The target was a 5'-deoxynucleotidase from Sulfolobaceae.

Target sequence: MKLERLLEGAKNLVRTGWMQNGIPSAMGETVASHSFEASILAYVLATELKRKGIEINPEHSALIALFHDAGETLLGDLPKWATSRINKRDAEVEAFDELGIGKELFLELKDLNTNEAKVAKLSDRLSTYLQGLRYKRIGFNVDEIISSYAEEIDKLLSIEPLNQIRELVTRIMNSLNKLNPK

Starting minibinder: GDLDFSNLSPDDLSFAKDAMKLYKLQNDPNATDKEIIRQLFKLRDKAEASGSSIQDKMMSVLGNEVFEKKFANQ

Computed backbone of the complex, before any changes:
Amino acid sequence: MKLERLLEGAKNLVRTGWMQNGIPSAMGETVASHSFEASILAYVLATELKRKGIEINPEHSALIALFHDAGETLLGDLPKWATSRINKRDAEVEAFDELGIGKELFLELKDLNTNEAKVAKLSDRLSTYLQGLRYKRIGFNVDEIISSYAEEIDKLLSIEPLNQIRELVTRIMNSLNKLNPK
Amino acid sequence: GDLDFSNLSPDDLSFAKDAMKLYKLQNDPNATDKEIIRQLFKLRDKAEASGSSIQDKMMSVLGNEVFEKKFANQ
């Protein structure tokens, strides 16, 4: 198990999607920051589904979200010439094998067959949407990303059981939208 | 130019041999993604042990022309 690489990598590695959209690396959201938020969101959303009678373990959903990007600590510093022709899922699977932790959680998320995985995927998308709103508030042009993620979130909220927490998700999305006065 | 490993330190020679194994794997239609990814991790670990990124170590040990021809511009 490469625990030190996971911890140091997650705390220091900026998510590449933000840099590709003009966010300077010094202001970029780290893998750890995103994973923390996605995990908290997964716990909150899964707890609401459980309160509504859905069979779901909020702790397990939070763990799926917490570990979902851990493979980036092994892949995120590799140059494109090294990885551009490799299947991304195979690379992520091998990264989790090398880390020695979180592979089964990652595979459950990618299979998307459990309620916990569905909540974790929604939470990942919601976290990125909220971060986009924060970047927009401080003046970055990220409207395309925000709109794209809002569309993905809406599609996920049309799938059972996620459709039952649309009101809660909408309230979360709107809470930060008050800070963007357009 | 041609590959010439005769002037490399033992550590650089070891790295160069591992880099050529990666090249061979990337051009082998029977190589699996698992084999290629594991070789990449090995090279990255060796480059980091010497204080370099995988790309900088490749360029330093193989030379820019060889690196670009065999890896960056494939």

All structures and binding effects described here were predicted by computation, and none was measured experimentally.

## Step 1: Ile36Lys/Arg44Lys

Ile36Lys/Arg44Lys left predicted affinity about level with the starting design, which remained the parent sequence, meaning the best so far. In binder helix 2, Lys36 still lay against target Ile86. Lys44 kept the salt bridge to target Asp77 but lost arginine's hydrogen bond to the Leu74 backbone, suggesting that this bond was dispensable.

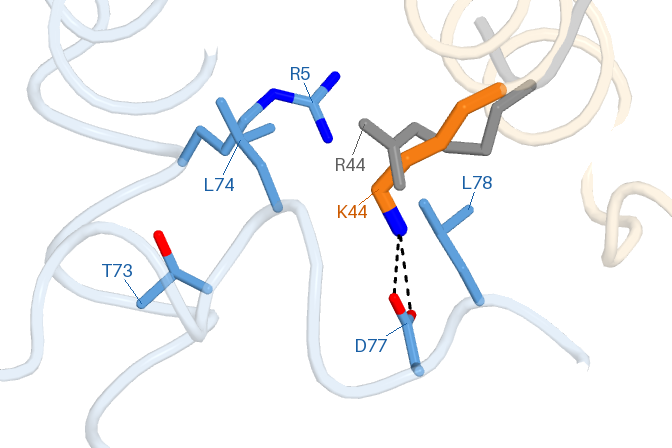
Arg44Lys beside target Arg5, Leu74, Asp77 and Leu78, with the old side chain gray, the new one orange and target residues blue. Here and below, any dashes link polar atoms that lie close in one sampled model; the description keeps to bonds found in a majority of the models.

## Step 2: Gln26Phe/Ile37Met

Gln26Phe/Ile37Met raised predicted affinity and became the parent sequence. In binder helix 1, glutamine had only grazed target Trp81 and Ala82, whereas phenylalanine packed against Trp81 and Arg85. Met37 kept isoleucine's target partners, Ile86, Ala91 and Glu94. Better cover for the tryptophan was a plausible cause, though neither change was tested alone.

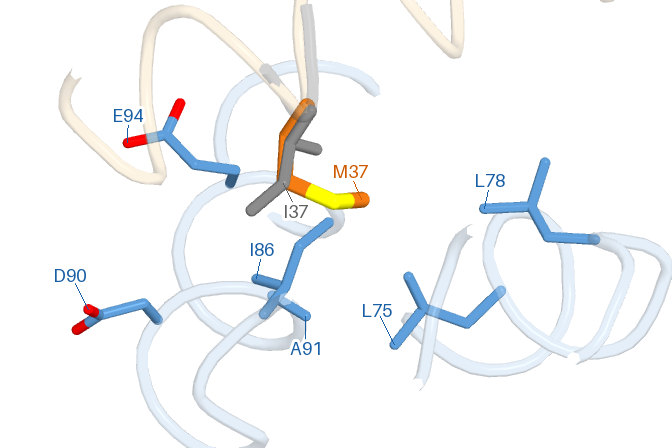
Ile37Met with target Ile86, Ala91 and Glu94.

## Step 3: Leu40Trp/Phe41Leu

With Leu40Trp/Phe41Leu, predicted affinity fell sharply. Binder Leu40 had rested on target Ala82, and Phe41 on Leu74, Leu75, Glu94, Ala95 and Glu98. Tryptophan may have been too bulky beside Ala82, but the complex could not be modelled reliably enough to tell.

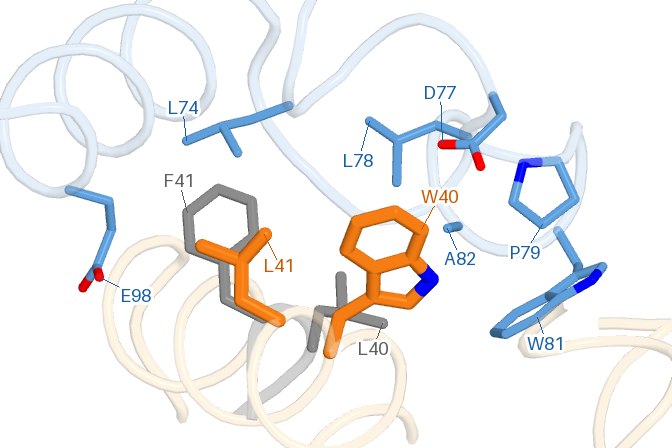
Leu40Trp and Phe41Leu near target Leu74, Leu78, Ala82 and Glu98.

## Step 4: Met37Val/Arg44Gln

Met37Val/Arg44Gln was predicted to bind about as well as the parent sequence, which was retained. Valine reached the same target residues as methionine. Neutral Gln44 gave up the salt bridge to target Asp77 but hydrogen-bonded to Arg5, formerly a like-charged neighbor, so the effects may have offset each other.

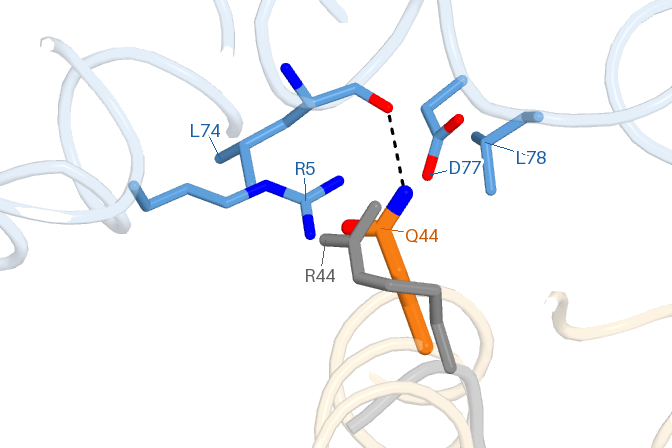
Arg44Gln with target Arg5, Leu74 and Asp77.

## Step 5: Ile36Met/Arg38Lys/Phe41Ala

Ile36Met/Arg38Lys/Phe41Ala was a poorer predicted binder. Met36 preserved the contact with target Ile86, but Lys38 lost the salt bridge to Glu94, and Ala41 merely brushed Glu98. The bridge from binder Arg44 to target Asp77 also disappeared. Both lost packing and lost charge pairing probably contributed.

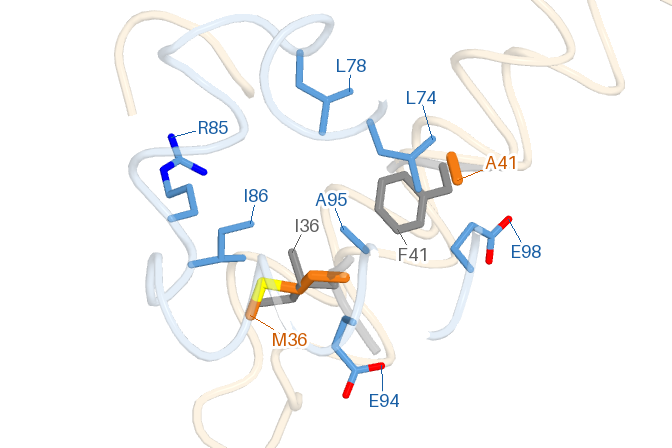
Phe41Ala and Ile36Met near target Leu74, Ile86, Ala95 and Glu98.

## Step 6: Phe26Met/Asp33Phe

Phe26Met/Asp33Phe was predicted to bind far worse. It removed the ring lying on target Trp81 and Arg85, along with an aspartate that hydrogen-bonded to the target's Asn87 backbone, a bond phenylalanine's side chain cannot make. No dependable binding arrangement emerged, leaving the cause uncertain.

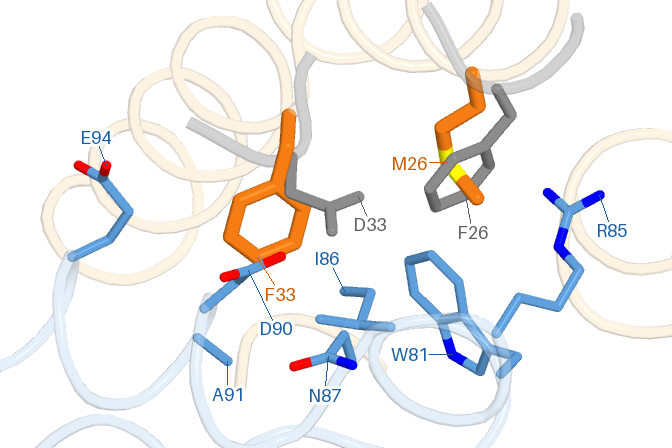
Asp33Phe and Phe26Met near target Trp81, Arg85, Ile86 and Asn87.

## Step 7: Ile36Val/Phe41Ser/Arg44Gln

Predicted affinity fell with Ile36Val/Phe41Ser/Arg44Gln. Val36 scarcely reached target Ile86. Ser41 hydrogen-bonded to target Lys2 but left the hydrophobic patch around Leu74, while Gln44 hydrogen-bonded to Arg5 and Asp77. Binder Arg38 also lost its bridge to target Glu94. The new polar contacts apparently could not compensate.

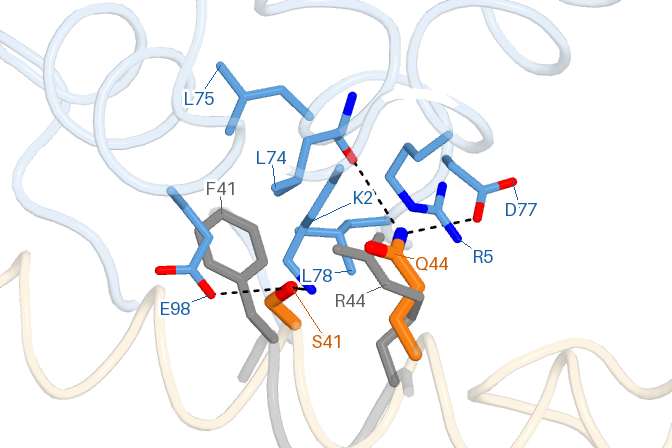
Arg44Gln and Phe41Ser with target Lys2, Arg5, Asp77 and Glu98.

## Step 8: Lys34Arg/Phe71Ala

Lys34Arg/Phe71Ala made a much poorer predicted binder. Arg34 added salt bridges to target Glu94 and Asp97, but alanine in binder helix 4 could not reach target Trp81 as Phe71 had. Losing that ring was the likelier cause, since exposed salt bridges often contribute less than buried nonpolar surface.

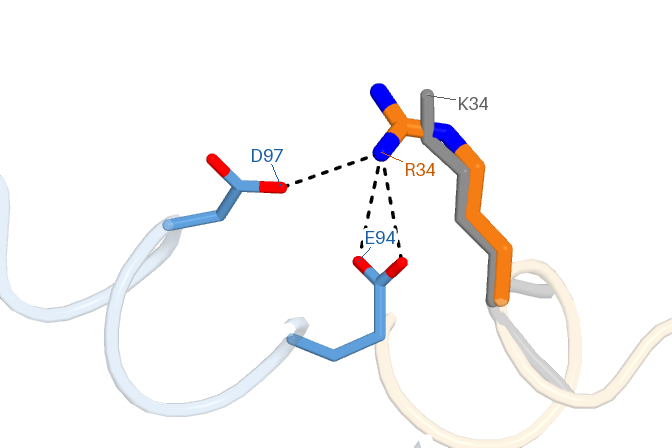
Lys34Arg with target Glu94 and Asp97.

## Step 9: Phe26Glu/Phe41His/Phe67Leu

Predicted affinity dropped steeply with Phe26Glu/Phe41His/Phe67Leu. Binder Phe26 and Phe67 had both contacted target Trp81, and Phe41 had covered the Leu74 patch. Weakening both hydrophobic regions together could explain the result, but the modelled complex was too uncertain to show new contacts.

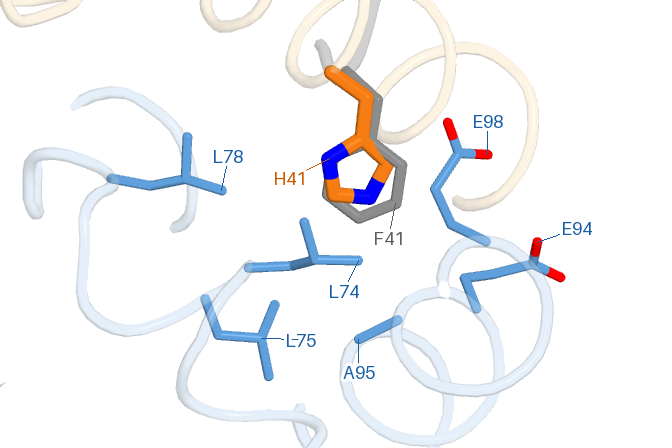
Phe41His near target Leu74, Leu75, Ala95 and Glu98.

## Step 10: Phe41Leu/Phe67Tyr

Phe41Leu/Phe67Tyr barely moved predicted affinity and was not kept. Leu41 touched only target Glu98, but binder Met37 extended to target Leu75 and Leu78, perhaps compensating. Tyr67 stayed against target Trp81 and hydrogen-bonded to it, while binder Gln55 lost its own bond there. Leucine's acceptance here cast suspicion on Trp40 in step 3.

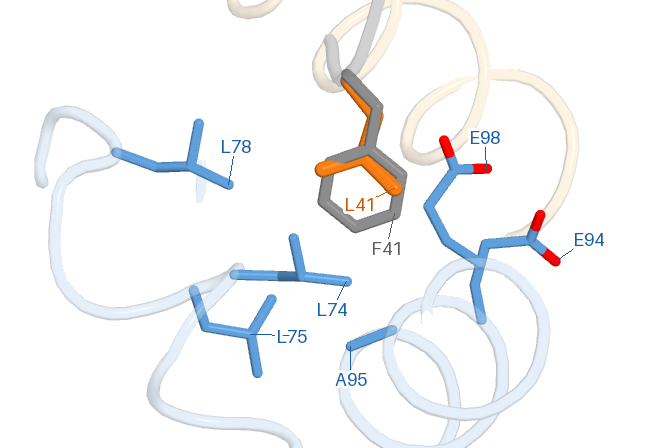
Phe41Leu near target Leu75, Leu78 and Glu98.

## Step 11: Asp45Thr/Ile54Leu

Asp45Thr/Ile54Leu gave a comparable predicted binder, so the parent sequence stood. Thr45 lost the salt bridge to target Lys2 but also removed a negative charge near Glu98. In binder helix 3, Leu54 reached target Trp81, where isoleucine had lacked a stable contact. Gains and losses may have cancelled.

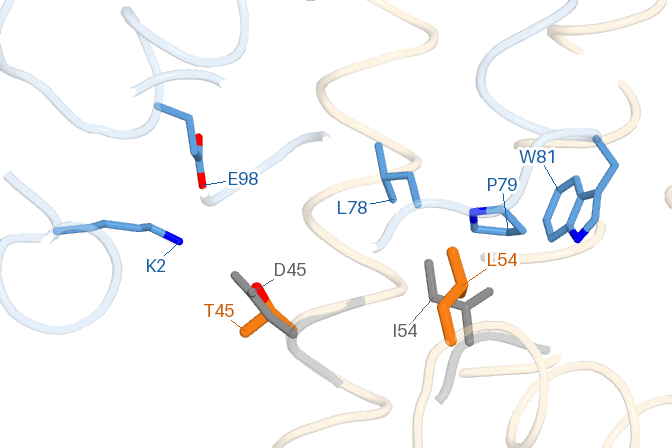
Ile54Leu and Asp45Thr near target Lys2, Pro79, Trp81 and Glu98.

## Step 12: Arg44Lys/Glu48Asp/Gln55Thr

Arg44Lys/Glu48Asp/Gln55Thr was predicted to bind better and became the parent sequence. Lys44 kept the bridge to target Asp77, and Thr55 the hydrogen bond to Trp81. The shorter Asp48 still paired with target Arg5 but sat clear of Asp77, and binder Asp45 gained a bridge to Arg5. Better charge matching may have helped, though no single change could be credited.

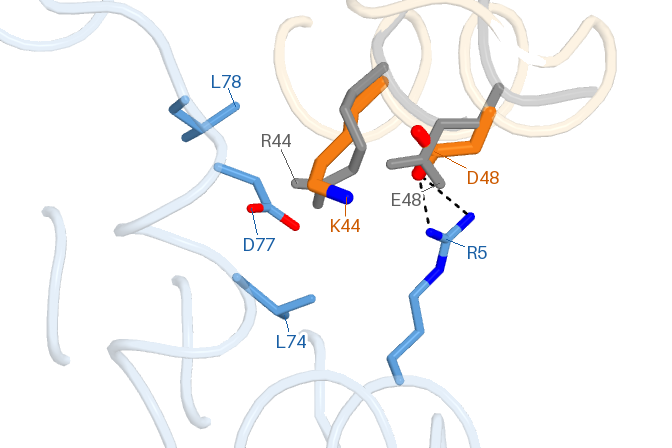
Arg44Lys and Glu48Asp with target Arg5, Asp77 and Leu78.

## Step 13: Lys34Arg/Asn64Asp

Predicted affinity held steady with Lys34Arg/Asn64Asp, and neither change was adopted. Arg34 stayed against target Glu94 and added a bridge to Asp97, while binder position 64 had no lasting target contact before or after. This strengthened the inference that Phe71Ala had caused the loss in step 8.

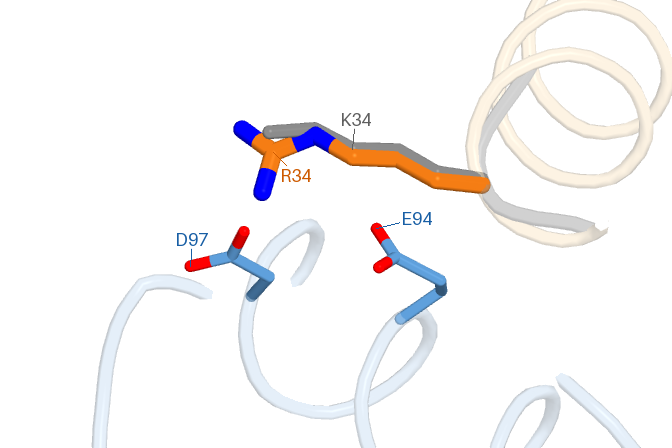
Lys34Arg beside target Glu94 and Asp97.

## Step 14: Phe41His/Asp45Ser

Phe41His/Asp45Ser was predicted to bind much worse. The more polar His41 hydrogen-bonded to target Lys2 and lost contact with Leu74, Glu94 and Ala95. Ser45 gave up the bridges to target Lys2 and Arg5. Binder Met37 again reached target Leu75 and Leu78, apparently without making up for these losses.

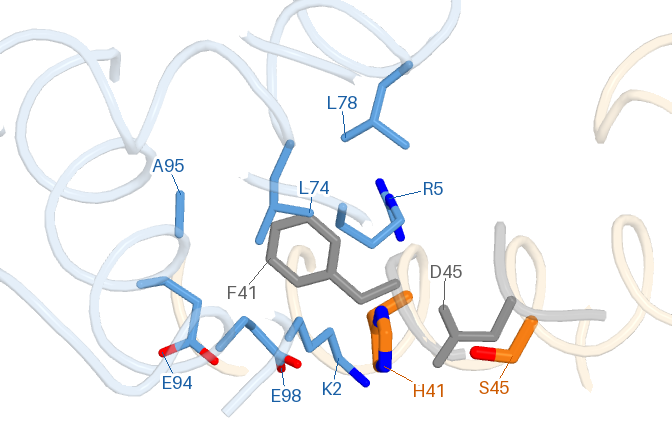
Phe41His and Asp45Ser near target Lys2, Arg5, Leu74 and Glu98.

## Step 15: Phe26Val/Asp48Tyr/Met58Glu

Phe26Val/Asp48Tyr/Met58Glu lowered predicted affinity. Val26 still touched target Trp81, but Glu58 hardly did, replacing methionine's nonpolar contact with a nearby charge. Tyr48 lay against target Arg5 without a salt bridge. Binder Lys44 also lost its bridge to target Asp77, and Thr55 its bond to Trp81. New backbone hydrogen bonds to target Arg85 seemed insufficient compensation.

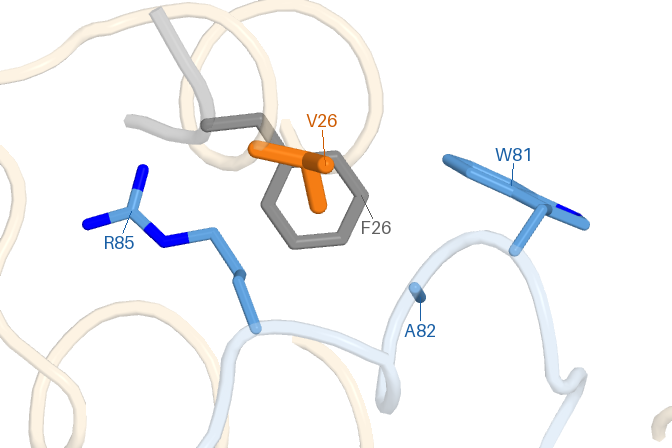
Phe26Val with target Trp81, Ala82 and Arg85.

## Step 16: Asp33Trp/Lys34Tyr/Ile54Val

Asp33Trp/Lys34Tyr/Ile54Val was a far poorer predicted binder. Trp33 lay on target Asp90, Ala91 and Glu94, giving up Ile86 and the bond to the Asn87 backbone. Tyr34 kept the contact with target Glu94, and Val54 shifted from Pro79 to Trp81. Together with step 6, this suggested that position 33 was ill suited to a large ring.

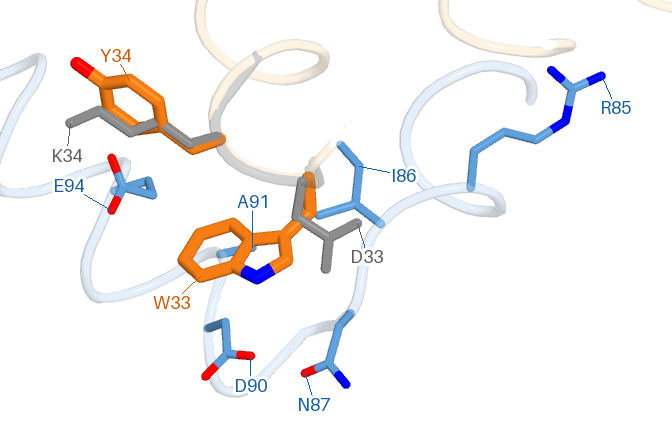
Asp33Trp and Lys34Tyr near target Ile86, Asn87, Asp90 and Glu94.

## Step 17: Leu40Ile/Ile54Leu

Predicted affinity rose with Leu40Ile/Ile54Leu, which became the parent sequence. Ile40 added target Leu78 to its Ala82 contact, Leu54 spanned Pro79 and Trp81, and binder Phe41 also reached target Leu78. Reshaping these nonpolar side chains probably improved the fit, even though binder Asp48 now sat near target Asp77.

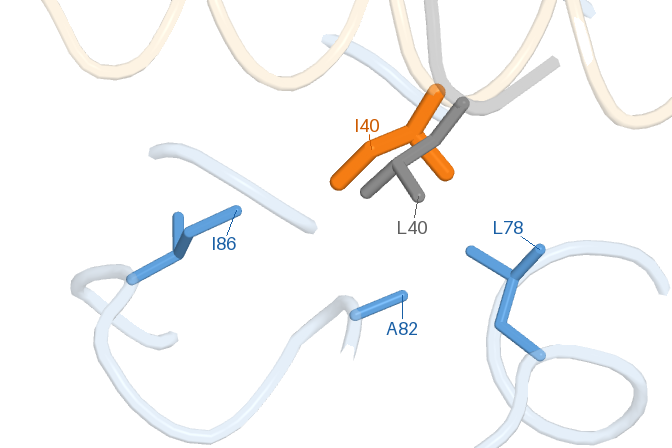
Leu40Ile with target Leu78 and Ala82.

## Step 18: Lys34Arg/Ala72Leu

Lys34Arg/Ala72Leu left predicted affinity essentially unchanged and was not kept. Arg34 lay against target Glu94 as lysine had. Leu72 reached target Trp81, which alanine had not, but the tryptophan may already have been adequately covered.

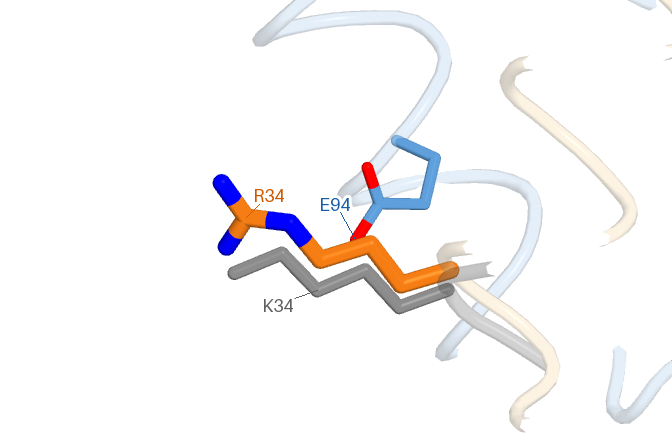
Lys34Arg beside target Glu94.

## What the predictions favored

The best design came from step 17 and carried Gln26Phe/Ile37Met/Leu40Ile/Arg44Lys/Glu48Asp/Ile54Leu/Gln55Thr. It was predicted to bind far better than the starting design, with a confidently modelled interface.

Final sequence: GDLDFSNLSPDDLSFAKDAMKLYKLFNDPNATDKEIMRQIFKLKDKADASGSSLTDKMMSVLGNEVFEKKFANQ

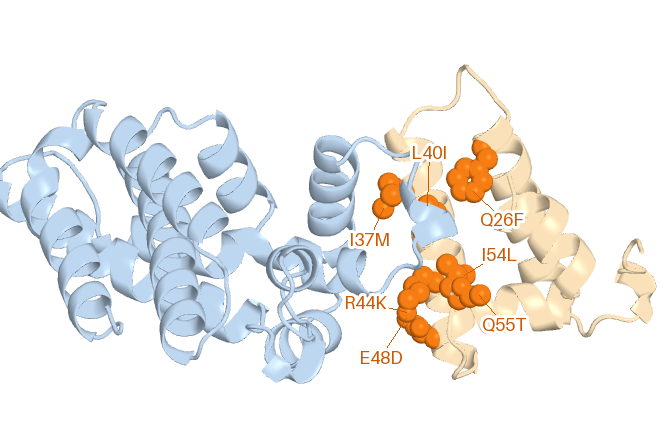
The final complex, with the target pale blue, the binder pale orange and side chains that differ from the start as orange spheres.

The predictions favored a largely nonpolar enclosure for target Trp81, formed by binder Leu22, Phe26, Leu54, Met58, Phe67 and Phe71, with a hydrogen bond from Thr55. Tyrosine was tolerated at 67, but designs with alanine at 71 or glutamate at 58 fared worse.

Binder helix 2 carried the other hydrophobic region, across target Leu74, Leu78, Ala82, Ile86 and Ala95. The models favored methionine or valine at 37, isoleucine at 40, and phenylalanine at 41, where leucine was accepted alongside Tyr67.

At the edges, they favored Asp33 against the target's Asn87 backbone, Arg38 opposite Glu94, Lys44 opposite Asp77, and aspartates at 45 and 48 facing Lys2 and Arg5. Positions 44 and 45 could accept neutral residues, and extra salt bridges from 34 brought no evident gain.

Because changes were always combined, these preferences remained inferences. The predictions argued most against large rings at binder positions 33 and 40, small or polar residues at 41, and removing nonpolar cover from target Trp81.